Interviewer: What stands out at this site?

Designer: A tyrosine on a target helix, which offers a ring to pack against, a hydroxyl and a backbone hydrogen bond. The target is a PadR family transcriptional regulator from Thermoprotei, and the binder is a 67-residue minibinder. All structures and outcomes here are computed predictions about the interface, not measurements.

Interviewer: The target sequence is MAYQRLVKKMTIENLWMYILRLLVEKPMYGGEIIQALRERFGIKSAAVTIYVVLYRMEREGLIKKVKEDKKRGKRDGRAYYKPTIKGIKTLEQGLEFIKSTYMKLQVGEKDVNEIQR

The starting binder is QRERDERLMREQFRAMAADLREQGGPDPDFVRKVIGMMAYLYRAFKNGEITADEAFQRLEEYVEALQ

This is the structural model for those sequences.
């Protein structure tokens, strides 16, 4: 179905936008990102998929790892992520593309009038 | 670099394994199988048989096949 294919393309196949959106708010590790994708965006994805996307985003220079000292408990070596300047600019570029596409695809009164002919 | 790719892969596989053990996945067999596959793919990368990108691609495909 065309609509369902669009949703998949805009979410599962482009998780980088949603991940960057989350990370501009605060540093997160992979488990937090998985949970936030589900809670904030309704995106359910396998943990492996999210970690593969994070690897690719880091290779592309969109995010970087930072060490969270501490915290507490026995979690050591946890990888927290932050956006880079390139990542933020890339997100802005993607959002502008989405906005422009939406404006170009809107059905206007002229189009409705033609249908009613 | 290969050395950077090795470090990134090791860190990512370790983080993934920790989260899988903590969260438990769908069942214990799933977690064990995925961690085992990660260990195999990391060794194949270290042996020069596959690239880091190939390792991550094969892992993703393997997980999809388990579901």
């Amino acid at each position: 179905m065309a609509y369902q294919r669009l949703v998949k393309k805009m979410t599962i196949e482009n998780l980088w936008m949603y991940i960057l959106r989350l990370l501009v708010e605060k540093p997160m590790y992979g488990g937090e990102i998985i949970q936030a994708l589900r809670e904030r965006f309704g995106i359910k994805s396998a943990a492996v998929t999210i970690y593969v996307v994070l690897y690719r985003m880091e290779r592309e220079g969109l995010i970087k790892k930072v060490k969270e000292d501490k915290k507490r408990g026995k979690r050591d070596g946890r990888a927290y992520y932050k956006p880079t300047i390139k990542g933020i600019k890339t997100l802005e570029q993607g959002l502008e593309f989405i906005k422009s596409t939406y404006m170009k695809l809107q059905v206007g009164e002229k189009d409705v009038n033609e249908i009613q002919r | 670099q290969r050395e950077r790719d090795e470090r990134l892969m090791r860190e990512q596989f370790r983080a993934m394994a920790a989260d899988l053990r903590e969260q438990g996945g769908p069942d214990p067999d799933f977690v064990r199988k995925v961690i085992g596959m990660m260990a195999y793919l990391y060794r194949a990368f270290k042996n020069g048989e596959i690239t880091a990108d190939e390792a991550f691609q094969r892992l993703e495909e393997y997980v999809e096949a388990l579901q």

That tyrosine is the target's Y51. What happens with binder substitutions M16F and V63L together?

Designer: M16, in helix 1, rests on target V48 and Y51, and V63, in helix 3, also meets V48. The candidate ranks lower than the parent, the best design so far, and has no reliable pose. Added bulk may crowd V48, but neither substitution can be singled out.

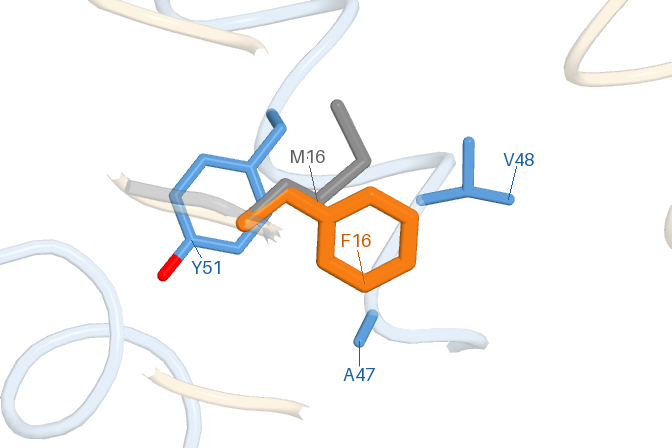
M16F near target A47, V48 and Y51, with the old side chain gray, the new one orange and target residues blue. In every panel, a dashed line is a polar contact in that particular model; the text goes by what most predictions agree on, which may be fewer bonds.

Interviewer: And M16W alone?

Designer: This replaces the same methionine against target V48 and Y51. The calculation disfavors it. Its placement is uncertain, but a large, rigid indole probably fits poorly here.

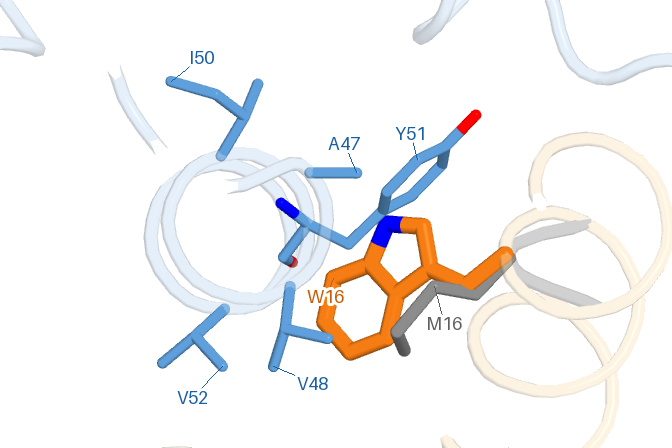
M16W laid onto the parent's pose, near target V48, Y51 and V52.

Interviewer: What about E22K?

Designer: E22, in helix 1, forms a salt bridge with R78 in a target loop. The ranking hardly moves. Lysine puts like charges close together, so that bridge seems to contribute little.

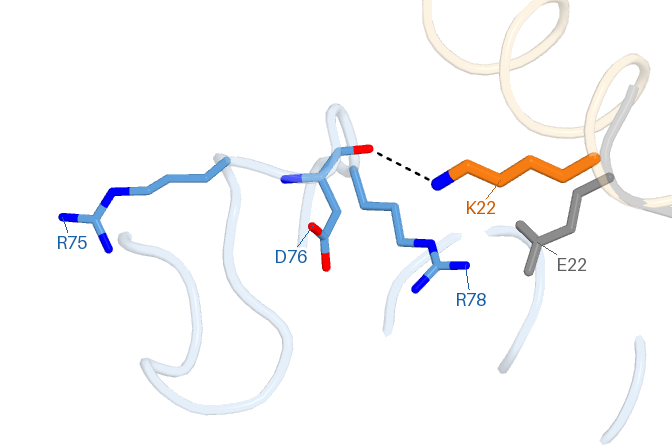
E22K with target R75, D76 and R78.

Interviewer: How does Q12R fare?

Designer: Q12, in helix 1, lies against target Y55 and hydrogen-bonds to the Y51 backbone and to Y81. By the model, this candidate is less likely to bind. No dependable pose emerges; arginine may be too long to reproduce those bonds.

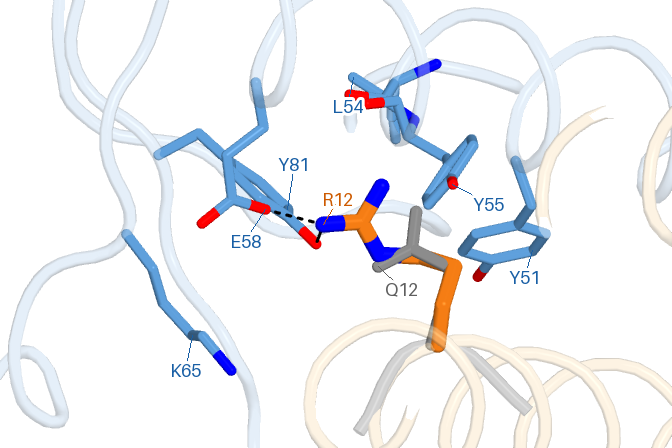
Q12R among target Y51, Y55, K65 and Y81.

Interviewer: And E22Q?

Designer: This removes the charge that pairs with target R78, and it ranks level with the parent. Glutamine hydrogen-bonds to R78 instead, again suggesting the charge is dispensable.

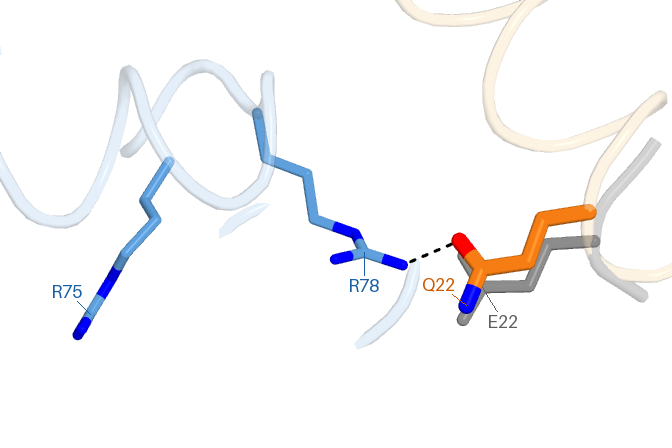
E22Q beside target R75 and R78.

Interviewer: What do L8M and E60L do together?

Designer: L8, in helix 1, contacts target Y55 and E58, while E60, in helix 3, sits against target V52. The calculation favors the pair, which becomes the parent. M8 extends its contacts to target R59, and L60 meets target T49. Binder D53 and Q57 gain hydrogen bonds to target Y55 and R56 respectively, while binder D5 loses its salt bridge to R59. Methionine's reach could help, as could removing a charge from a nonpolar surface, but their shares are unknown.

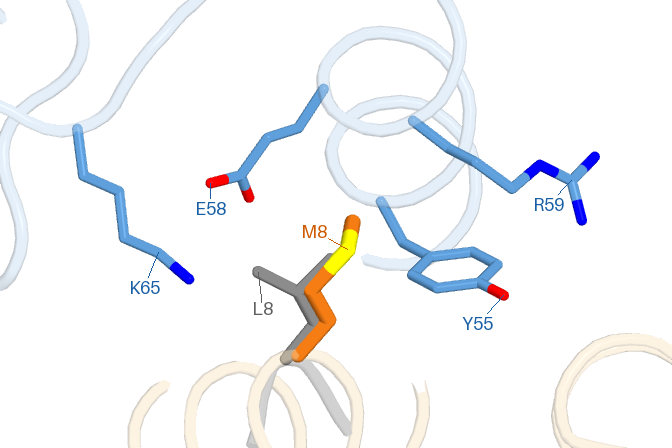
L8M with target Y55, E58 and R59.

Interviewer: What does Q12R do in this parent?

Designer: Q12 has the same hydrogen bonds and packs against both target Y51 and Y55. The candidate ranks far lower. Again the model cannot place it with confidence, consistent with a poor fit for arginine.

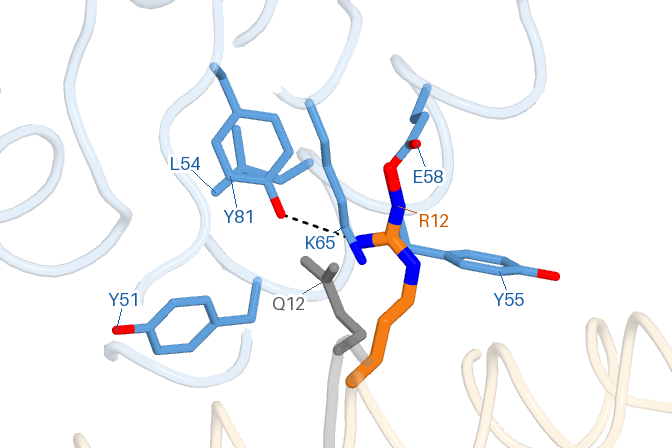
Q12R near target Y51, Y55 and Y81.

Interviewer: What about D53N?

Designer: D53, in helix 3, hydrogen-bonds to target Y55 and forms a salt bridge with R59. Binding is less likely, by the model. Asparagine only grazes both, although binder D5 regains R59 and binder A15 meets Y51. The shapes are similar, so the charge probably matters here.

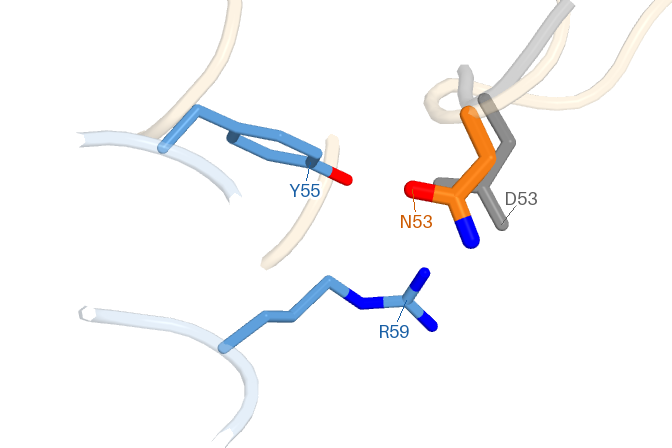
D53N beside target Y55 and R59.

Interviewer: And Q23H with F56Y?

Designer: Q23, in helix 1, has no stable target contact; F56, in helix 3, lies against target V52 and Y55. This pair is disfavored. H23 makes no lasting contact and Y56 keeps the same partners, but binder Q12 loses its bond to the Y51 backbone. The added hydroxyl may shift the fit, though the histidine cannot be excluded.

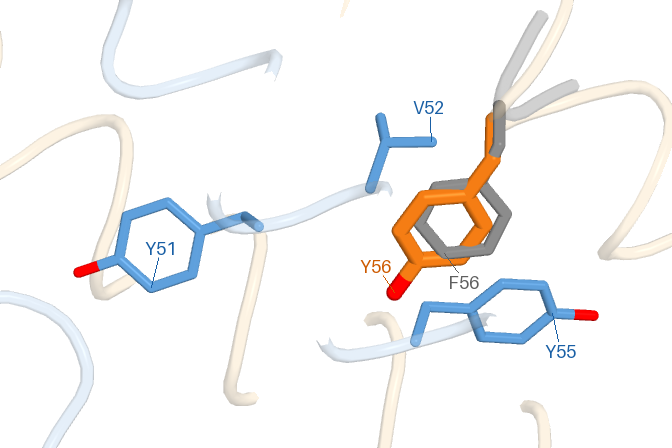
F56Y with target Y51, V52 and Y55.

Interviewer: How about R4K with L59D?

Designer: Binder R4, in helix 1, just brushes target E58 and R59, and binder L59, in helix 3, covers target V48. The candidate falls far down the ranking, with no trustworthy pose. Burying a carboxylate against valine is the likelier cause, though it is not isolated.

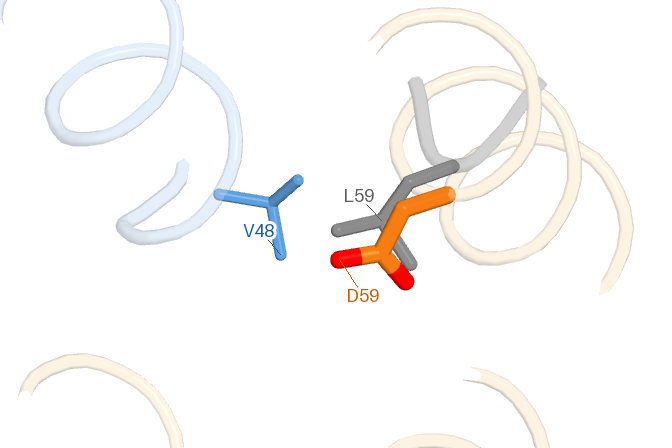
L59D beside target V48.

Interviewer: What happens with M16L?

Designer: M16 still rests on target V48 and Y51. This candidate is more likely to bind, by the model, and is carried forward. Leucine keeps both contacts and adds target A47. Binder A15 now meets Y51, binder D53 packs against R59, and D5 regains its salt bridge. A compact, branched side chain seems to fit where the aromatics may be too large.

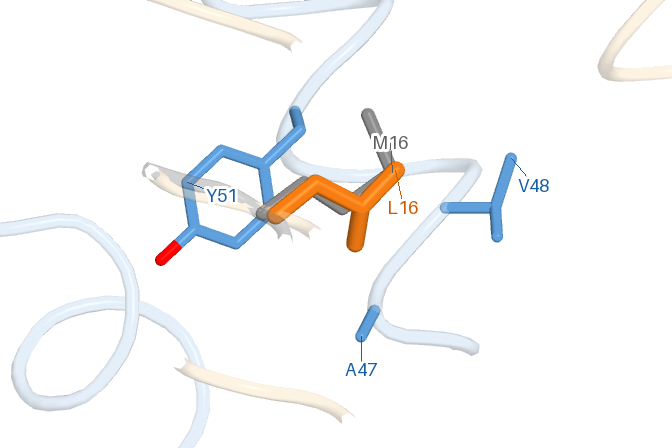
M16L against target A47, V48 and Y51.

Interviewer: And Q12S?

Designer: It replaces the glutamine linking target Y51, Y55 and Y81. The candidate ranks lower. Serine scarcely reaches Y51 and Y81, and is probably too short to keep the hydrogen bonds.

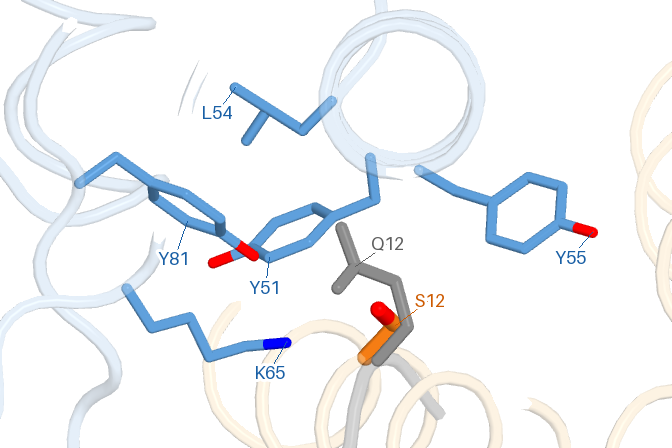
Q12S among target Y51, Y55 and Y81.

Interviewer: What about V63S?

Designer: V63 touches target V48. Serine is favored by the calculation, and this becomes the parent. It touches the same residue, so the contacts do not explain the gain. A smaller side chain may simply sit more easily.

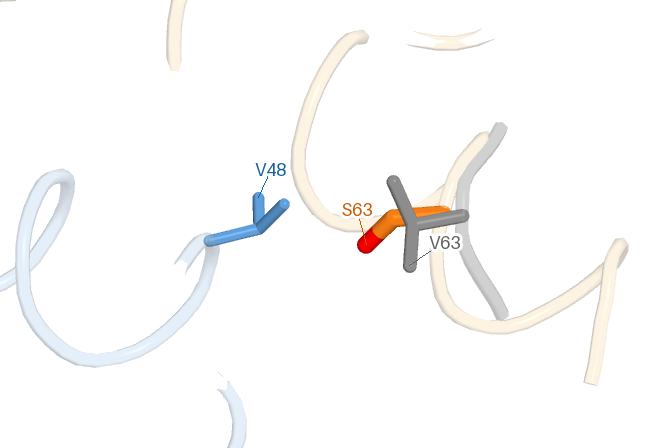
V63S beside target V48.

Interviewer: And F56Q together with S63I?

Designer: F56 covers target V52 and Y55, and S63 meets V48. The calculation strongly disfavors the pair, and no convincing pose remains. Losing the ring, adding bulk near V48, or both could be responsible.

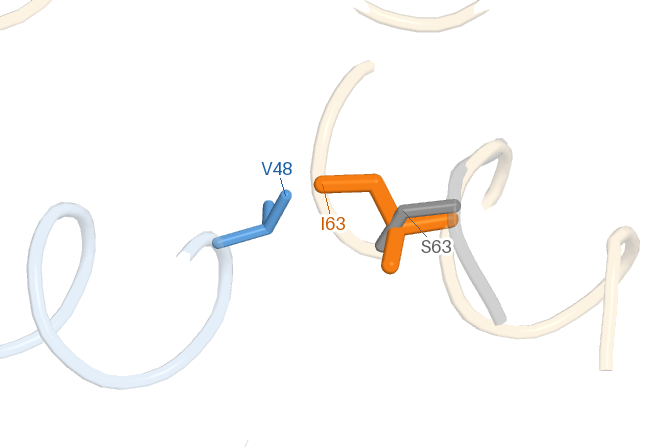
S63I laid onto the parent's pose, beside target V48.

Interviewer: How does D19S fare?

Designer: D19, in helix 1, both packs against and hydrogen-bonds to target Y51. The ranking is essentially unchanged, so the parent stays. Serine keeps the packing without the bond, which therefore appears optional.

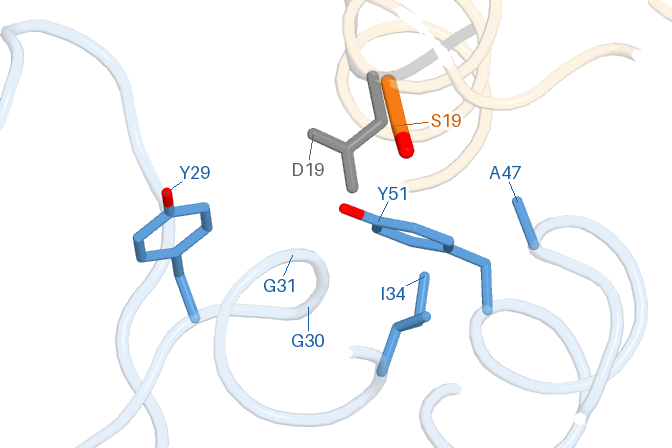
D19S near target G30, G31, I34 and Y51.

Interviewer: What about Q12T with Y42F?

Designer: Q12 engages target Y51, Y55 and Y81, while binder Y42, in helix 2, has no persistent target contact. The calculation shows no real preference, and neither substitution is kept. T12 packs on Y51 and hydrogen-bonds to target K65, while F42 stays out of the interface. Binder A52 meets Y55, and D5 loses its salt bridge. Threonine's new contacts may offset the lost ones, though Y42F could contribute.

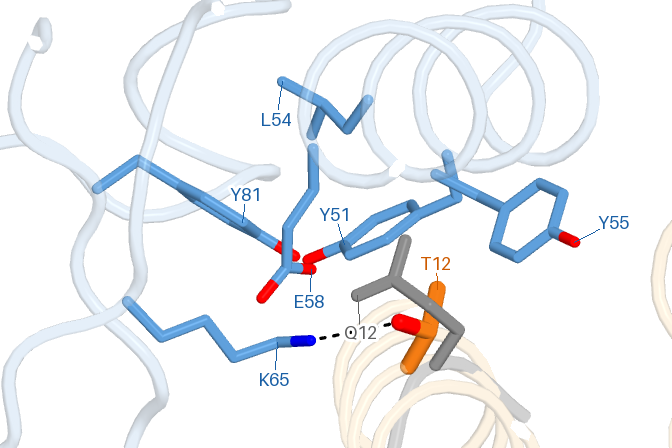
Q12T among target Y51, Y55, K65 and Y81.

Interviewer: And A52F?

Designer: Binder A52, in helix 3, only skims target Y55. By the model, the candidate is much less likely to bind. The ring reaches Y55 and R59, but binder M8 loses Y55, Q12 loses the Y51 backbone bond, and D53 stops packing on R59. It probably wedges its neighbors out of place.

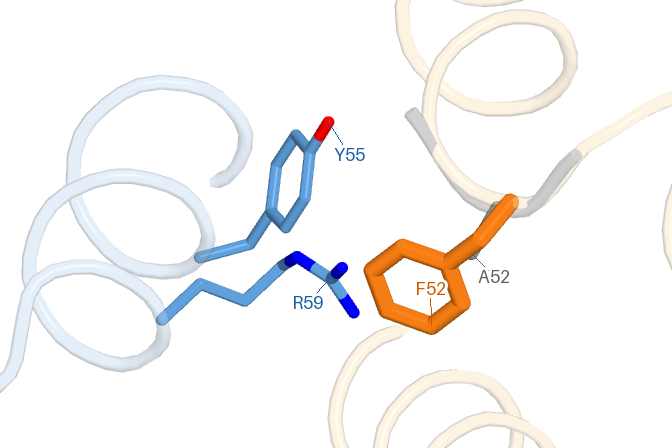
A52F against target Y55 and R59.

Interviewer: Which design comes out best overall?

Designer: The one carrying L8M, M16L, E60L and V63S. It ranks far higher than the start, with a confidently predicted interface. Its sequence is QRERDERMMREQFRALAADLREQGGPDPDFVRKVIGMMAYLYRAFKNGEITADEAFQRLLEYSEALQ

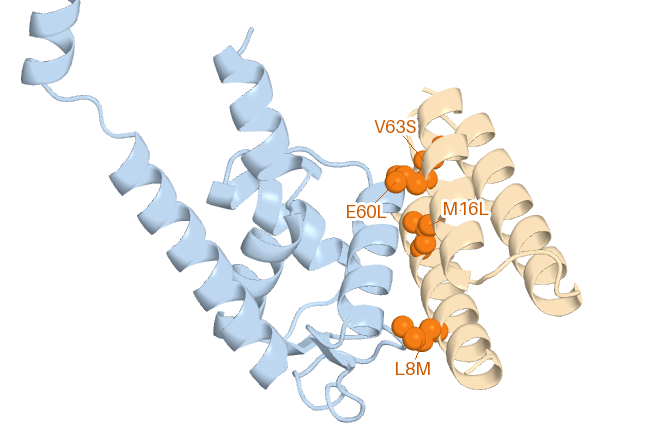
The whole final complex, with the target pale blue, the binder pale orange and side chains that differ from the start as orange spheres.

Interviewer: So what does this target want from a binder?

Designer: The predictions favor close-fitting, mostly nonpolar cover from helices 1 and 3 over target V48, Y51, V52 and Y55. That means leucine at binder position 16 and a small serine at 63. Methionine at 8 and leucine at 60 are favored as a pair, and F56 and L59 look worth keeping, though each is changed only alongside another residue.

Among polar contacts, the predictions favor aspartate at binder position 53, facing target Y55 and R59, and glutamine at 12, where threonine may also serve. Positions 19 and 22 appear tolerant. They argue against arginine or serine at 12, large rings at 16 or 52, and probably a charge against target V48.